# Fitting a minibinder around a tryptophan

A tryptophan juts from a helix of the target, a DUF1364 domain-containing protein from Alcaligenaceae, and an 84-residue minibinder wraps around it. All structures and outcomes here are computed, not measured.

Target sequence: MDPVMLGRSRPIRRRRRTPRPTKTLYRNRELLDLAAGQPCLIRVPGVCCGDPATVVACHANESRFGKAKGLKSHDWAAAWGCWMCHQWVDSANNVSKMIRDAYLEDGIKRTRLAIMQLGKWPDEAEAGYQLVFGEAA

Starting binder: EKVEELFKKMSPESRTYFRNVYNIFKNFLENPDKVDPEEKKFPKSERFKKFAKKIYEEAKKESPEFAKIMKELIEKIQEYAKKQ

This is the structural model for those sequences.
Amino acid sequence: MDPVMLGRSRPIRRRRRTPRPTKTLYRNRELLDLAAGQPCLIRVPGVCCGDPATVVACHANESRFGKAKGLKSHDWAAAWGCWMCHQWVDSANNVSKMIRDAYLEDGIKRTRLAIMQLGKWPDEAEAGYQLVFGEAA
Amino acid sequence: EKVEELFKKMSPESRTYFRNVYNIFKNFLENPDKVDPEEKKFPKSERFKKFAKKIYEEAKKESPEFAKIMKELIEKIQEYAKKQ
């Protein structure tokens, strides 16, 4: 089974004033807000500052997670990251995108488990997660 | 160049830490298109101000010259964020 293709969310021609192209992107502000005060789960060696005060939900940067120009990936595809790790995965120019994305992916997996442990991982987030990472899809 | 000479004077642990911090702060300013649009505003938050104050205080322990460099970077980052 193919993952949801990000290209289906892009309008072909129509100009838009406010709404984004129609793609079923998972949005959940409450889920993202859980990151505040939490540990960094991206944990890039030599980069991570370990300061929970700077931790936010850091969205994935790959199209398989719903990322497109002008559109963030699904809100379930976010890792709790300190400011240092967040900037590193998004924009570090001294390491390949492949490596940066691998660290972010691991962070997403750890973050899902942490949110599950809090009892706050929604069924809809799990459905999206399984479309990308599930083997039995 | 001049900042590299300051790094050479630091302990190995401080050098690794501050080289990474410096490079990340510079990259934020030099490559804003690679920064998550919603995160361009974070440096104006109180949470970032607290983090940046810690960075500045730690930089002062290394040298007044390095502290000045980091303060200027932090100020530029916060100025950029206010425009977002």

That tryptophan is the target's W83, initially surrounded by the binder's F25, F28, F42, F48 and F51. Every swap is in the binder, and each mutant is compared with the parent, the best design so far.

## 1. I24→N/E39→D

What happens with I24→N in helix 2 and E39→D in helix 3?

Result: The mutant comes out behind in the prediction, with no reliable pose. In the parent, I24 rests against the target's M84, Q87 and W88, and E39 against its H86. Polar asparagine probably suits that greasy patch poorly, though the shorter aspartate may also contribute.

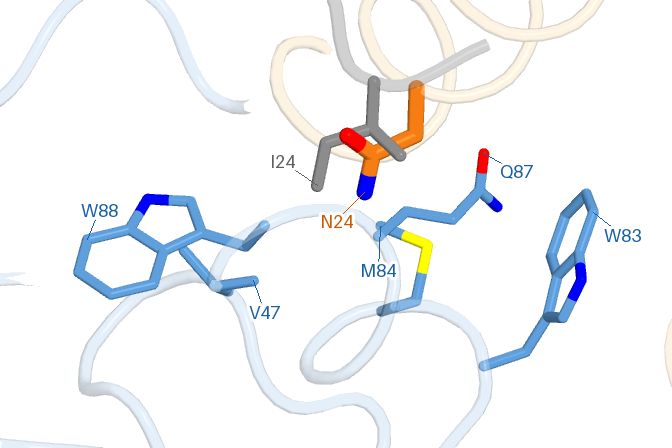
I24→N near the target's M84, Q87 and W88, with the old side chain gray, the new one orange and target residues blue. Dashes in these pictures mark polar contacts in a single prediction; the discussion ignores those that don't recur across predictions.

## 2. F28→L/E38→Y/F42→M

How does the binder take F28→L/E38→Y/F42→M, across helices 2 and 3?

Result: The prediction puts it behind, and its placement is uncertain. The mutant gives up rings that touch the target's W83, along with E38's salt bridge to the target's K72. Any of these losses could matter.

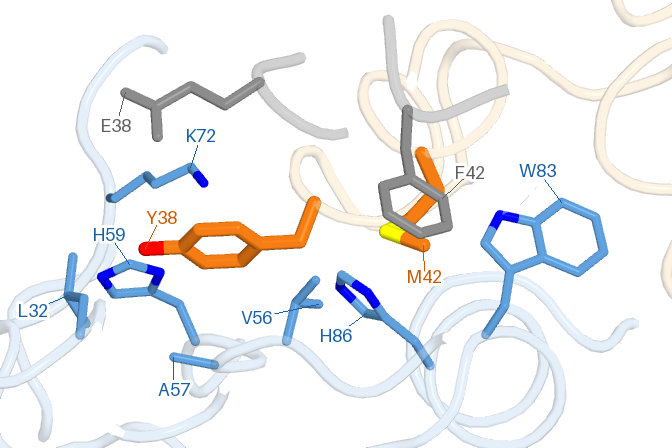
E38→Y/F42→M, overlaid on the parent's pose, near the target's K72, W83 and H86.

## 3. N20→F/I24→M

What do N20→F/I24→M, a turn apart in helix 2, do?

Result: They come out behind, without a dependable predicted complex. N20 hydrogen-bonds to the backbone of the target's G46, which phenylalanine's side chain cannot do. Methionine keeps position 24 nonpolar but changes its shape.

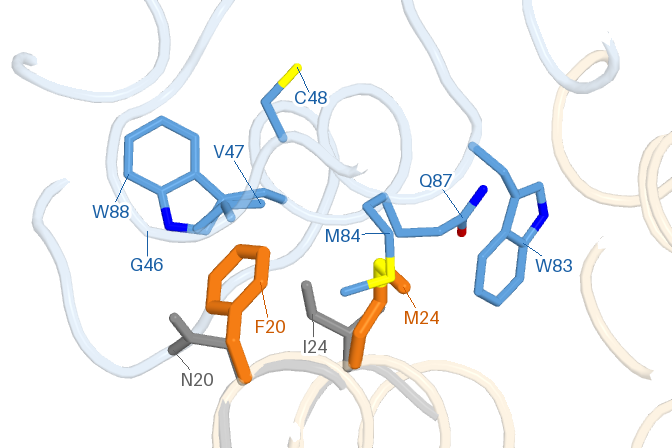
N20→F/I24→M, overlaid on the parent's pose, near the target's G46, V47 and M84.

## 4. I24→V/V35→L/F48→R

What about I24→V/V35→L/F48→R, in helix 2, a loop and helix 4?

Result: This mutant falls behind in the prediction and has no trustworthy pose. Valine shortens position 24, while V35 only grazes the target's Q87. The likeliest burden is a charged arginine where F48 meets the target's W83.

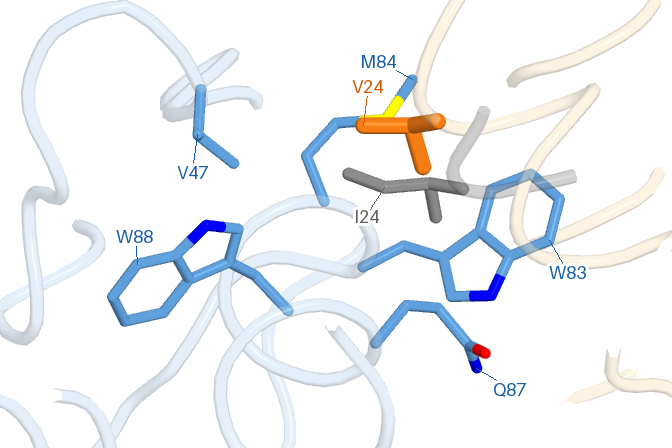
I24→V near the target's M84, Q87 and W88.

## 5. V35→Q/D36→S

How does the loop pair V35→Q/D36→S fare?

Result: It comes out behind, its predicted position unresolved. D36 forms a salt bridge with the target's K72 but also lies near its like-charged D90, and serine removes both the attraction and the repulsion. Glutamine makes position 35 polar. The effects cannot be separated here.

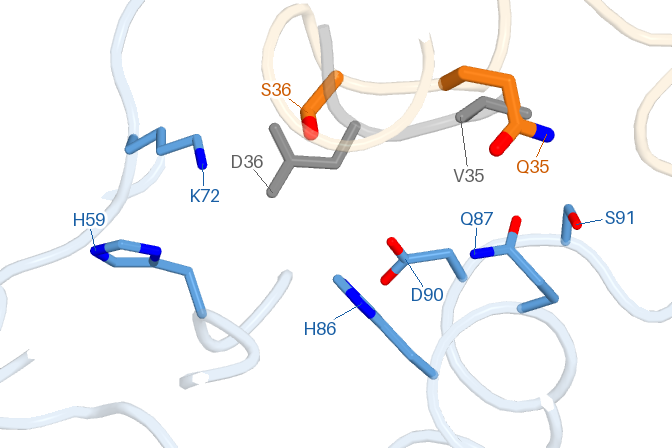
V35→Q/D36→S, overlaid on the parent's pose, near the target's K72, Q87 and D90.

## 6. D36→S/P43→I/E58→K

What if D36→S comes with P43→I in helix 3 and E58→K in helix 4?

Result: The mutant comes out ahead in the prediction and becomes the parent. None of the new side chains steadily touches the target, so D36's salt bridge is dispensable in this combination. E39 gains a hydrogen bond to the target's Q87, while N27 loses one to the backbone of its S91, and E38 and R47 lose some packing. These contacts do not explain the gain.

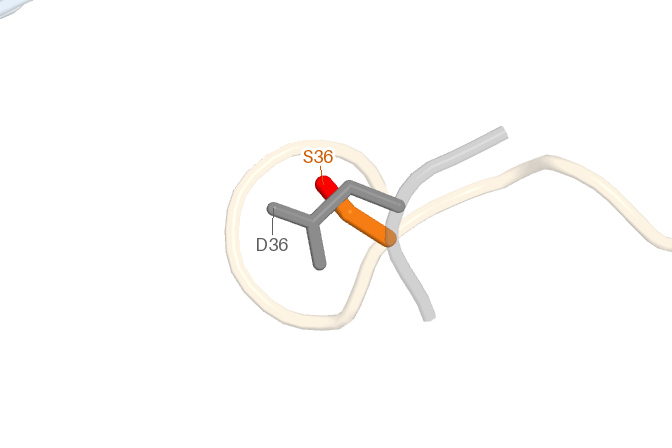
D36→S, with the old binder overlaid on the new pose and no target residue near enough to draw.

## 7. E39→D/F51→R

Where do E39→D in helix 3 and F51→R in helix 4 leave the design?

Result: Far behind in the prediction, with no credible pose. F51 nestles among the target's C49, T54, W83 and M84, where a charge is probably costly to bury. Aspartate may also be too short for E39's hydrogen bond to the target's Q87.

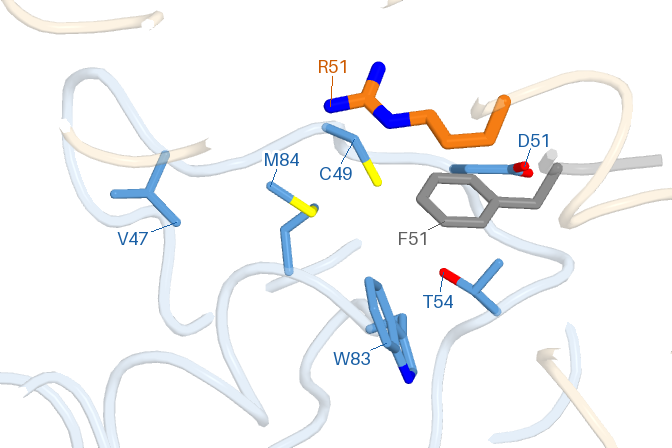
F51→R near the target's C49, T54, W83 and M84.

## 8. I24→Q/F51→L

What follows from I24→Q/F51→L, in helices 2 and 4?

Result: The mutant comes out far behind, and the prediction cannot place it reliably. Both original residues touch the target's W83 and M84. Glutamine adds polarity there and leucine removes a flat ring, plausibly loosening the same patch from both sides.

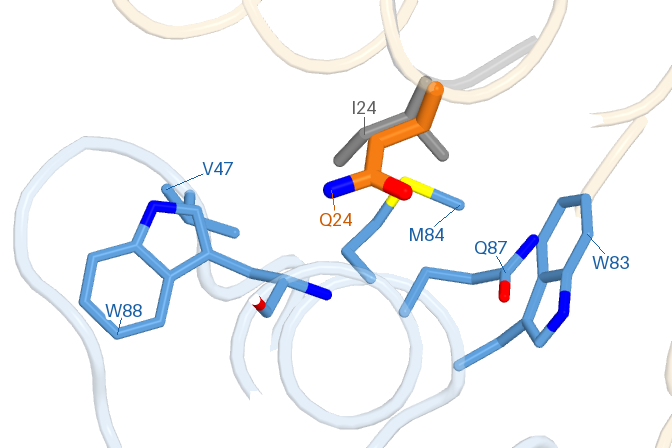
I24→Q near the target's W83, M84 and Q87.

## 9. N20→I/N27→Y

How does helix 2 respond to N20→I/N27→Y?

Result: The prediction leaves this mutant far behind, its pose in doubt. Like phenylalanine earlier, isoleucine cannot make N20's hydrogen bond to the target's G46. N27 only brushes the target's S91 and N93, but tyrosine may crowd them.

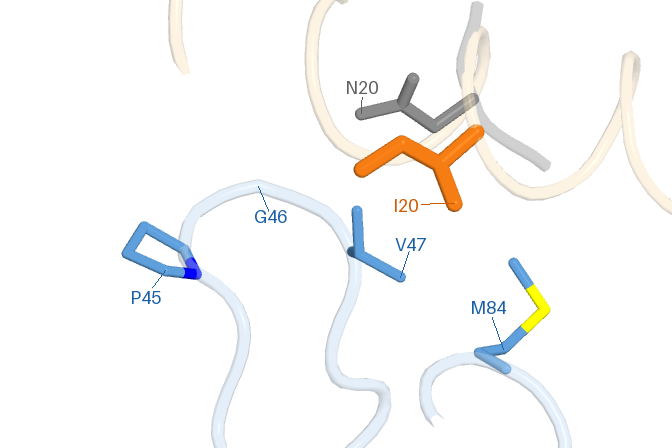
N20→I, overlaid on the parent's pose, near the target's G46 and V47.

## 10. F25→Y/E39→Q

What comes of F25→Y/E39→Q, conservative swaps in helices 2 and 3?

Result: They come out far behind, with no firm predicted pose. Tyrosine adds a hydroxyl to a ring lying against the target's W83, perhaps without room or a partner for it. Glutamine removes the charge from E39, which bonds to the target's Q87.

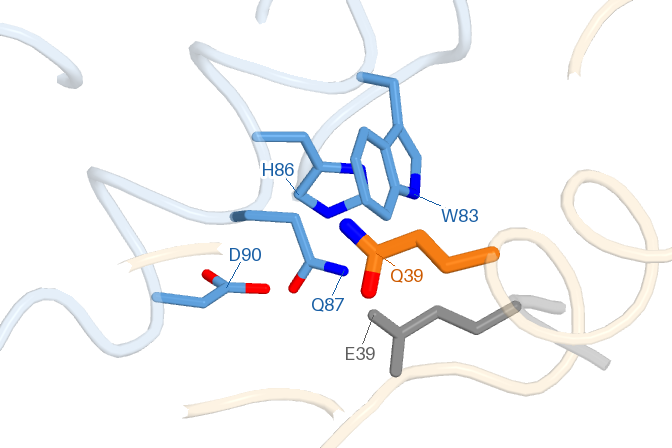
E39→Q near the target's W83, H86 and Q87.

## 11. Y17→V/K54→H

And Y17→V in helix 2 with K54→H in helix 4?

Result: This pair lands far behind in the prediction, lacking a convincing pose. Y17 skims the target's loop from G46 to C49, which valine may not reach. Histidine, shorter and mostly neutral, is a poor substitute in K54's salt bridge to the target's D51.

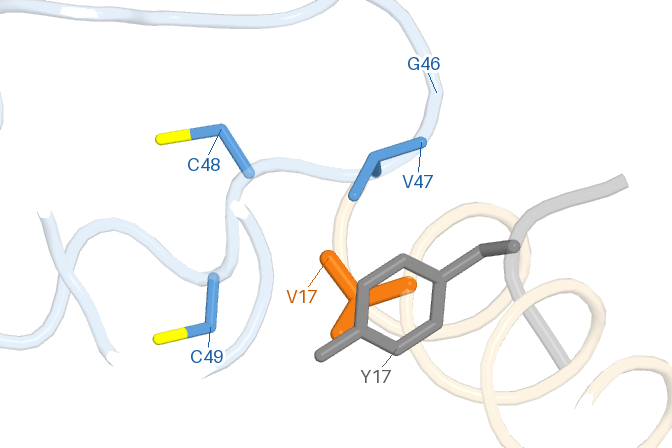
Y17→V near the target's G46, V47, C48 and C49.

## 12. T16→I/S45→T

What is the effect of T16→I in helix 2 and S45→T in a loop?

Result: The mutant comes out far ahead in the prediction, and both swaps carry forward. Position 16 still just grazes the target's G46, and position 45 has no steady contact. Elsewhere, I24 regains the target's W88, N27 recovers its bond to the S91 backbone, and E39 adds one to W83. The swaps may help indirectly, by reseating the binder.

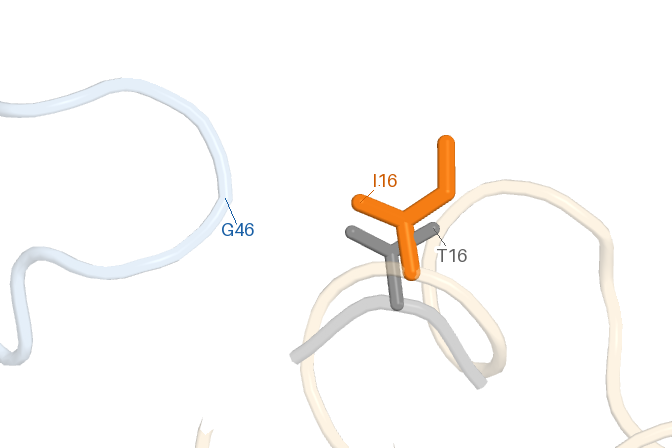
T16→I near the target's G46.

## 13. I16→F/F25→S/F51→Y

How do I16→F/F25→S in helix 2 and F51→Y in helix 4 fare together?

Result: They trail far behind in the prediction, with no settled pose. Serine strips a ring from beside the target's W83, tyrosine brings a hydroxyl into F51's largely nonpolar niche, and phenylalanine adds bulk near the target's G46. Each could contribute.

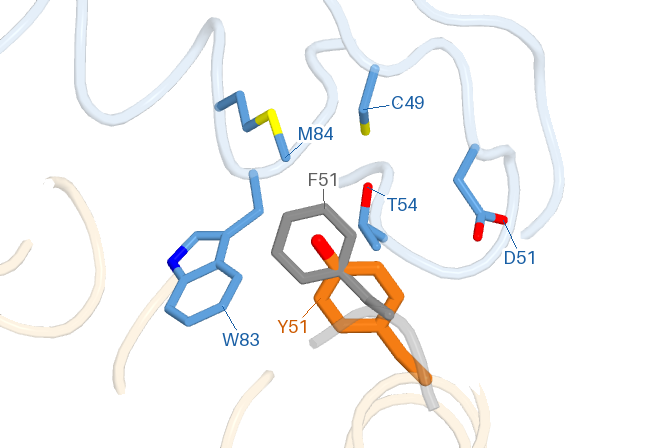
F51→Y near the target's C49, T54, W83 and M84.

## 14. K8→S/E39→Q/A67→G

What about K8→S/E39→Q/A67→G, in helices 1, 3 and 5?

Result: In the prediction, the mutant comes out far behind. Q39 keeps the hydrogen bond to the target's Q87 and reaches its H86 and D90, but loses the bond to W83. E38 also regains packing against the target's K72. Positions 8 and 67 have no steady target contact, though serine and glycine may weaken their helices.

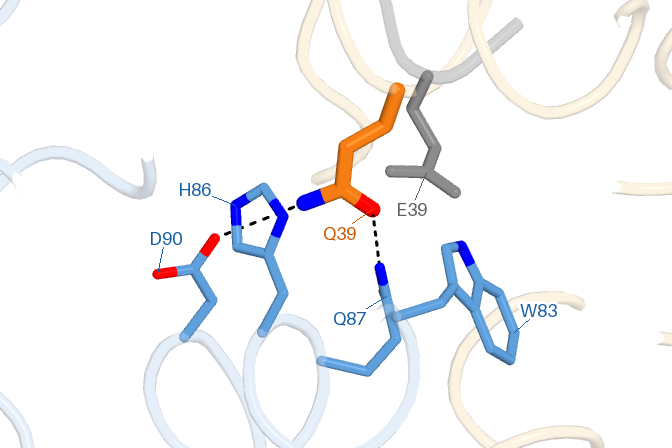
E39→Q near the target's W83, H86, Q87 and D90.

## 15. I55→Q/E75→D

What do I55→Q in helix 4 and E75→D in helix 5 bring?

Result: The prediction puts them ahead, making this mutant the parent. Q55 newly brushes the target's C49, while position 75 remains without steady contact. I16, Y17 and E39 now settle against the target's G46, V47 and W83 respectively. The fit appears snugger, though neither swap alone can be credited.

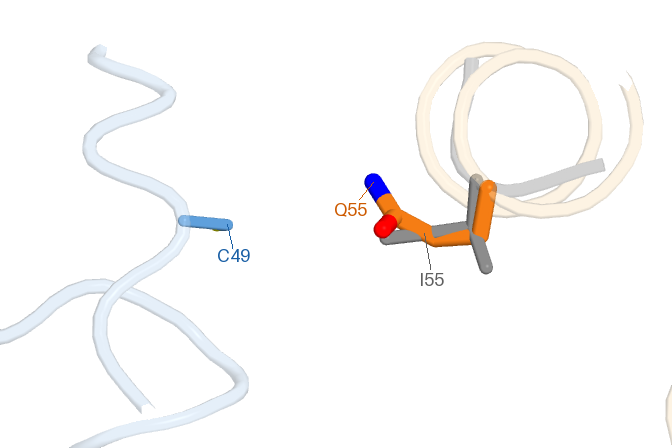
I55→Q near the target's C49.

## 16. F42→L/I77→M

How does F42→L/I77→M, in helices 3 and 5, compare?

Result: It comes out far behind, and the predicted pose is unreliable. Leucine offers less surface than F42's ring to the target's T54 and W83. I77 has no steady target contact, so any effect of methionine is probably within the binder.

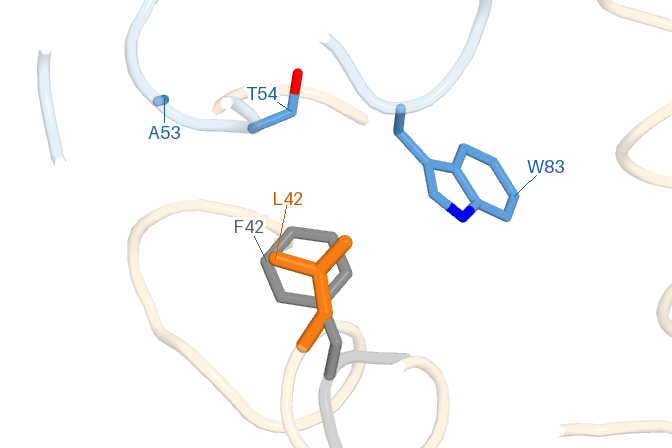
F42→L near the target's A53, T54 and W83.

## 17. V35→Q/K41→R/F42→L

What if F42→L instead accompanies V35→Q in the loop and K41→R in helix 3?

Result: This mutant also comes out far behind in the prediction. L42 still touches the target's T54 and W83, Q35 gains a hydrogen bond to Q87, and R41 makes no steady contact. However, E39 trades packing against the target's W83 for contact with H86, I16 slips from G46, and N27 loses its bond to the S91 backbone. Leucine may hold the site while seating the binder differently.

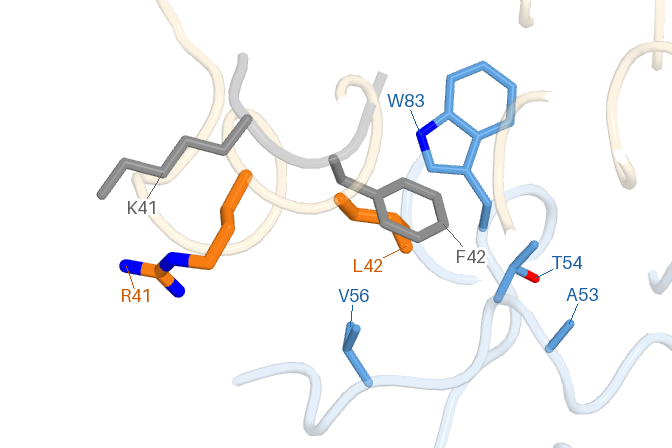
K41→R/F42→L near the target's T54, V56 and W83.

## The resulting design

Mutant 15 is the best overall, far ahead of the start in the prediction and with a confidently modelled interface. It carries T16→I/D36→S/P43→I/S45→T/I55→Q/E58→K/E75→D.

Final binder: EKVEELFKKMSPESRIYFRNVYNIFKNFLENPDKVSPEEKKFIKTERFKKFAKKQYEKAKKESPEFAKIMKELIDKIQEYAKKQ

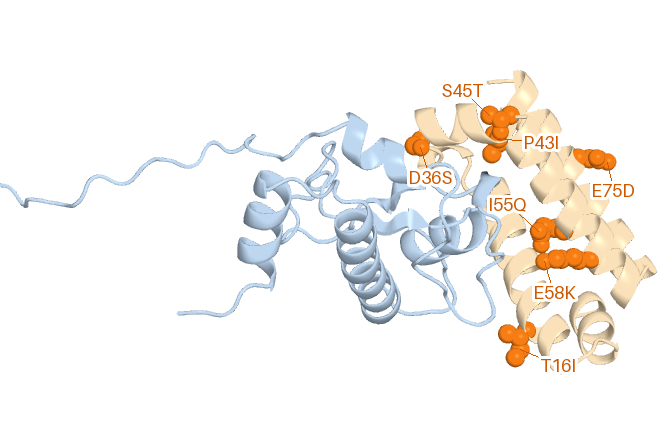
The whole final complex, with the target pale blue, the binder pale orange and side chains that differ from the start as orange spheres.

## What this target wants

The predictions favor a nonpolar cradle for the target's W83 and M84: phenylalanines at binder positions 25, 28, 42, 48 and 51, with V21 and I24 alongside. Around it, they favor I16 and Y17 against the target's G46 and V47, and hydrogen bonds from N20 to G46, N27 to S91, E39 to W83 and Q87, and R47 to A53. The binder's E38 and K54 complement the target's charged K72 and D51.

Since swaps always come in groups, single-position preferences remain inferences. Still, the predictions argue against shrinking the cradle, adding charge or polarity to it, or replacing N20 or E39. The favored swaps all lie at the rim or away from the target and leave that core intact.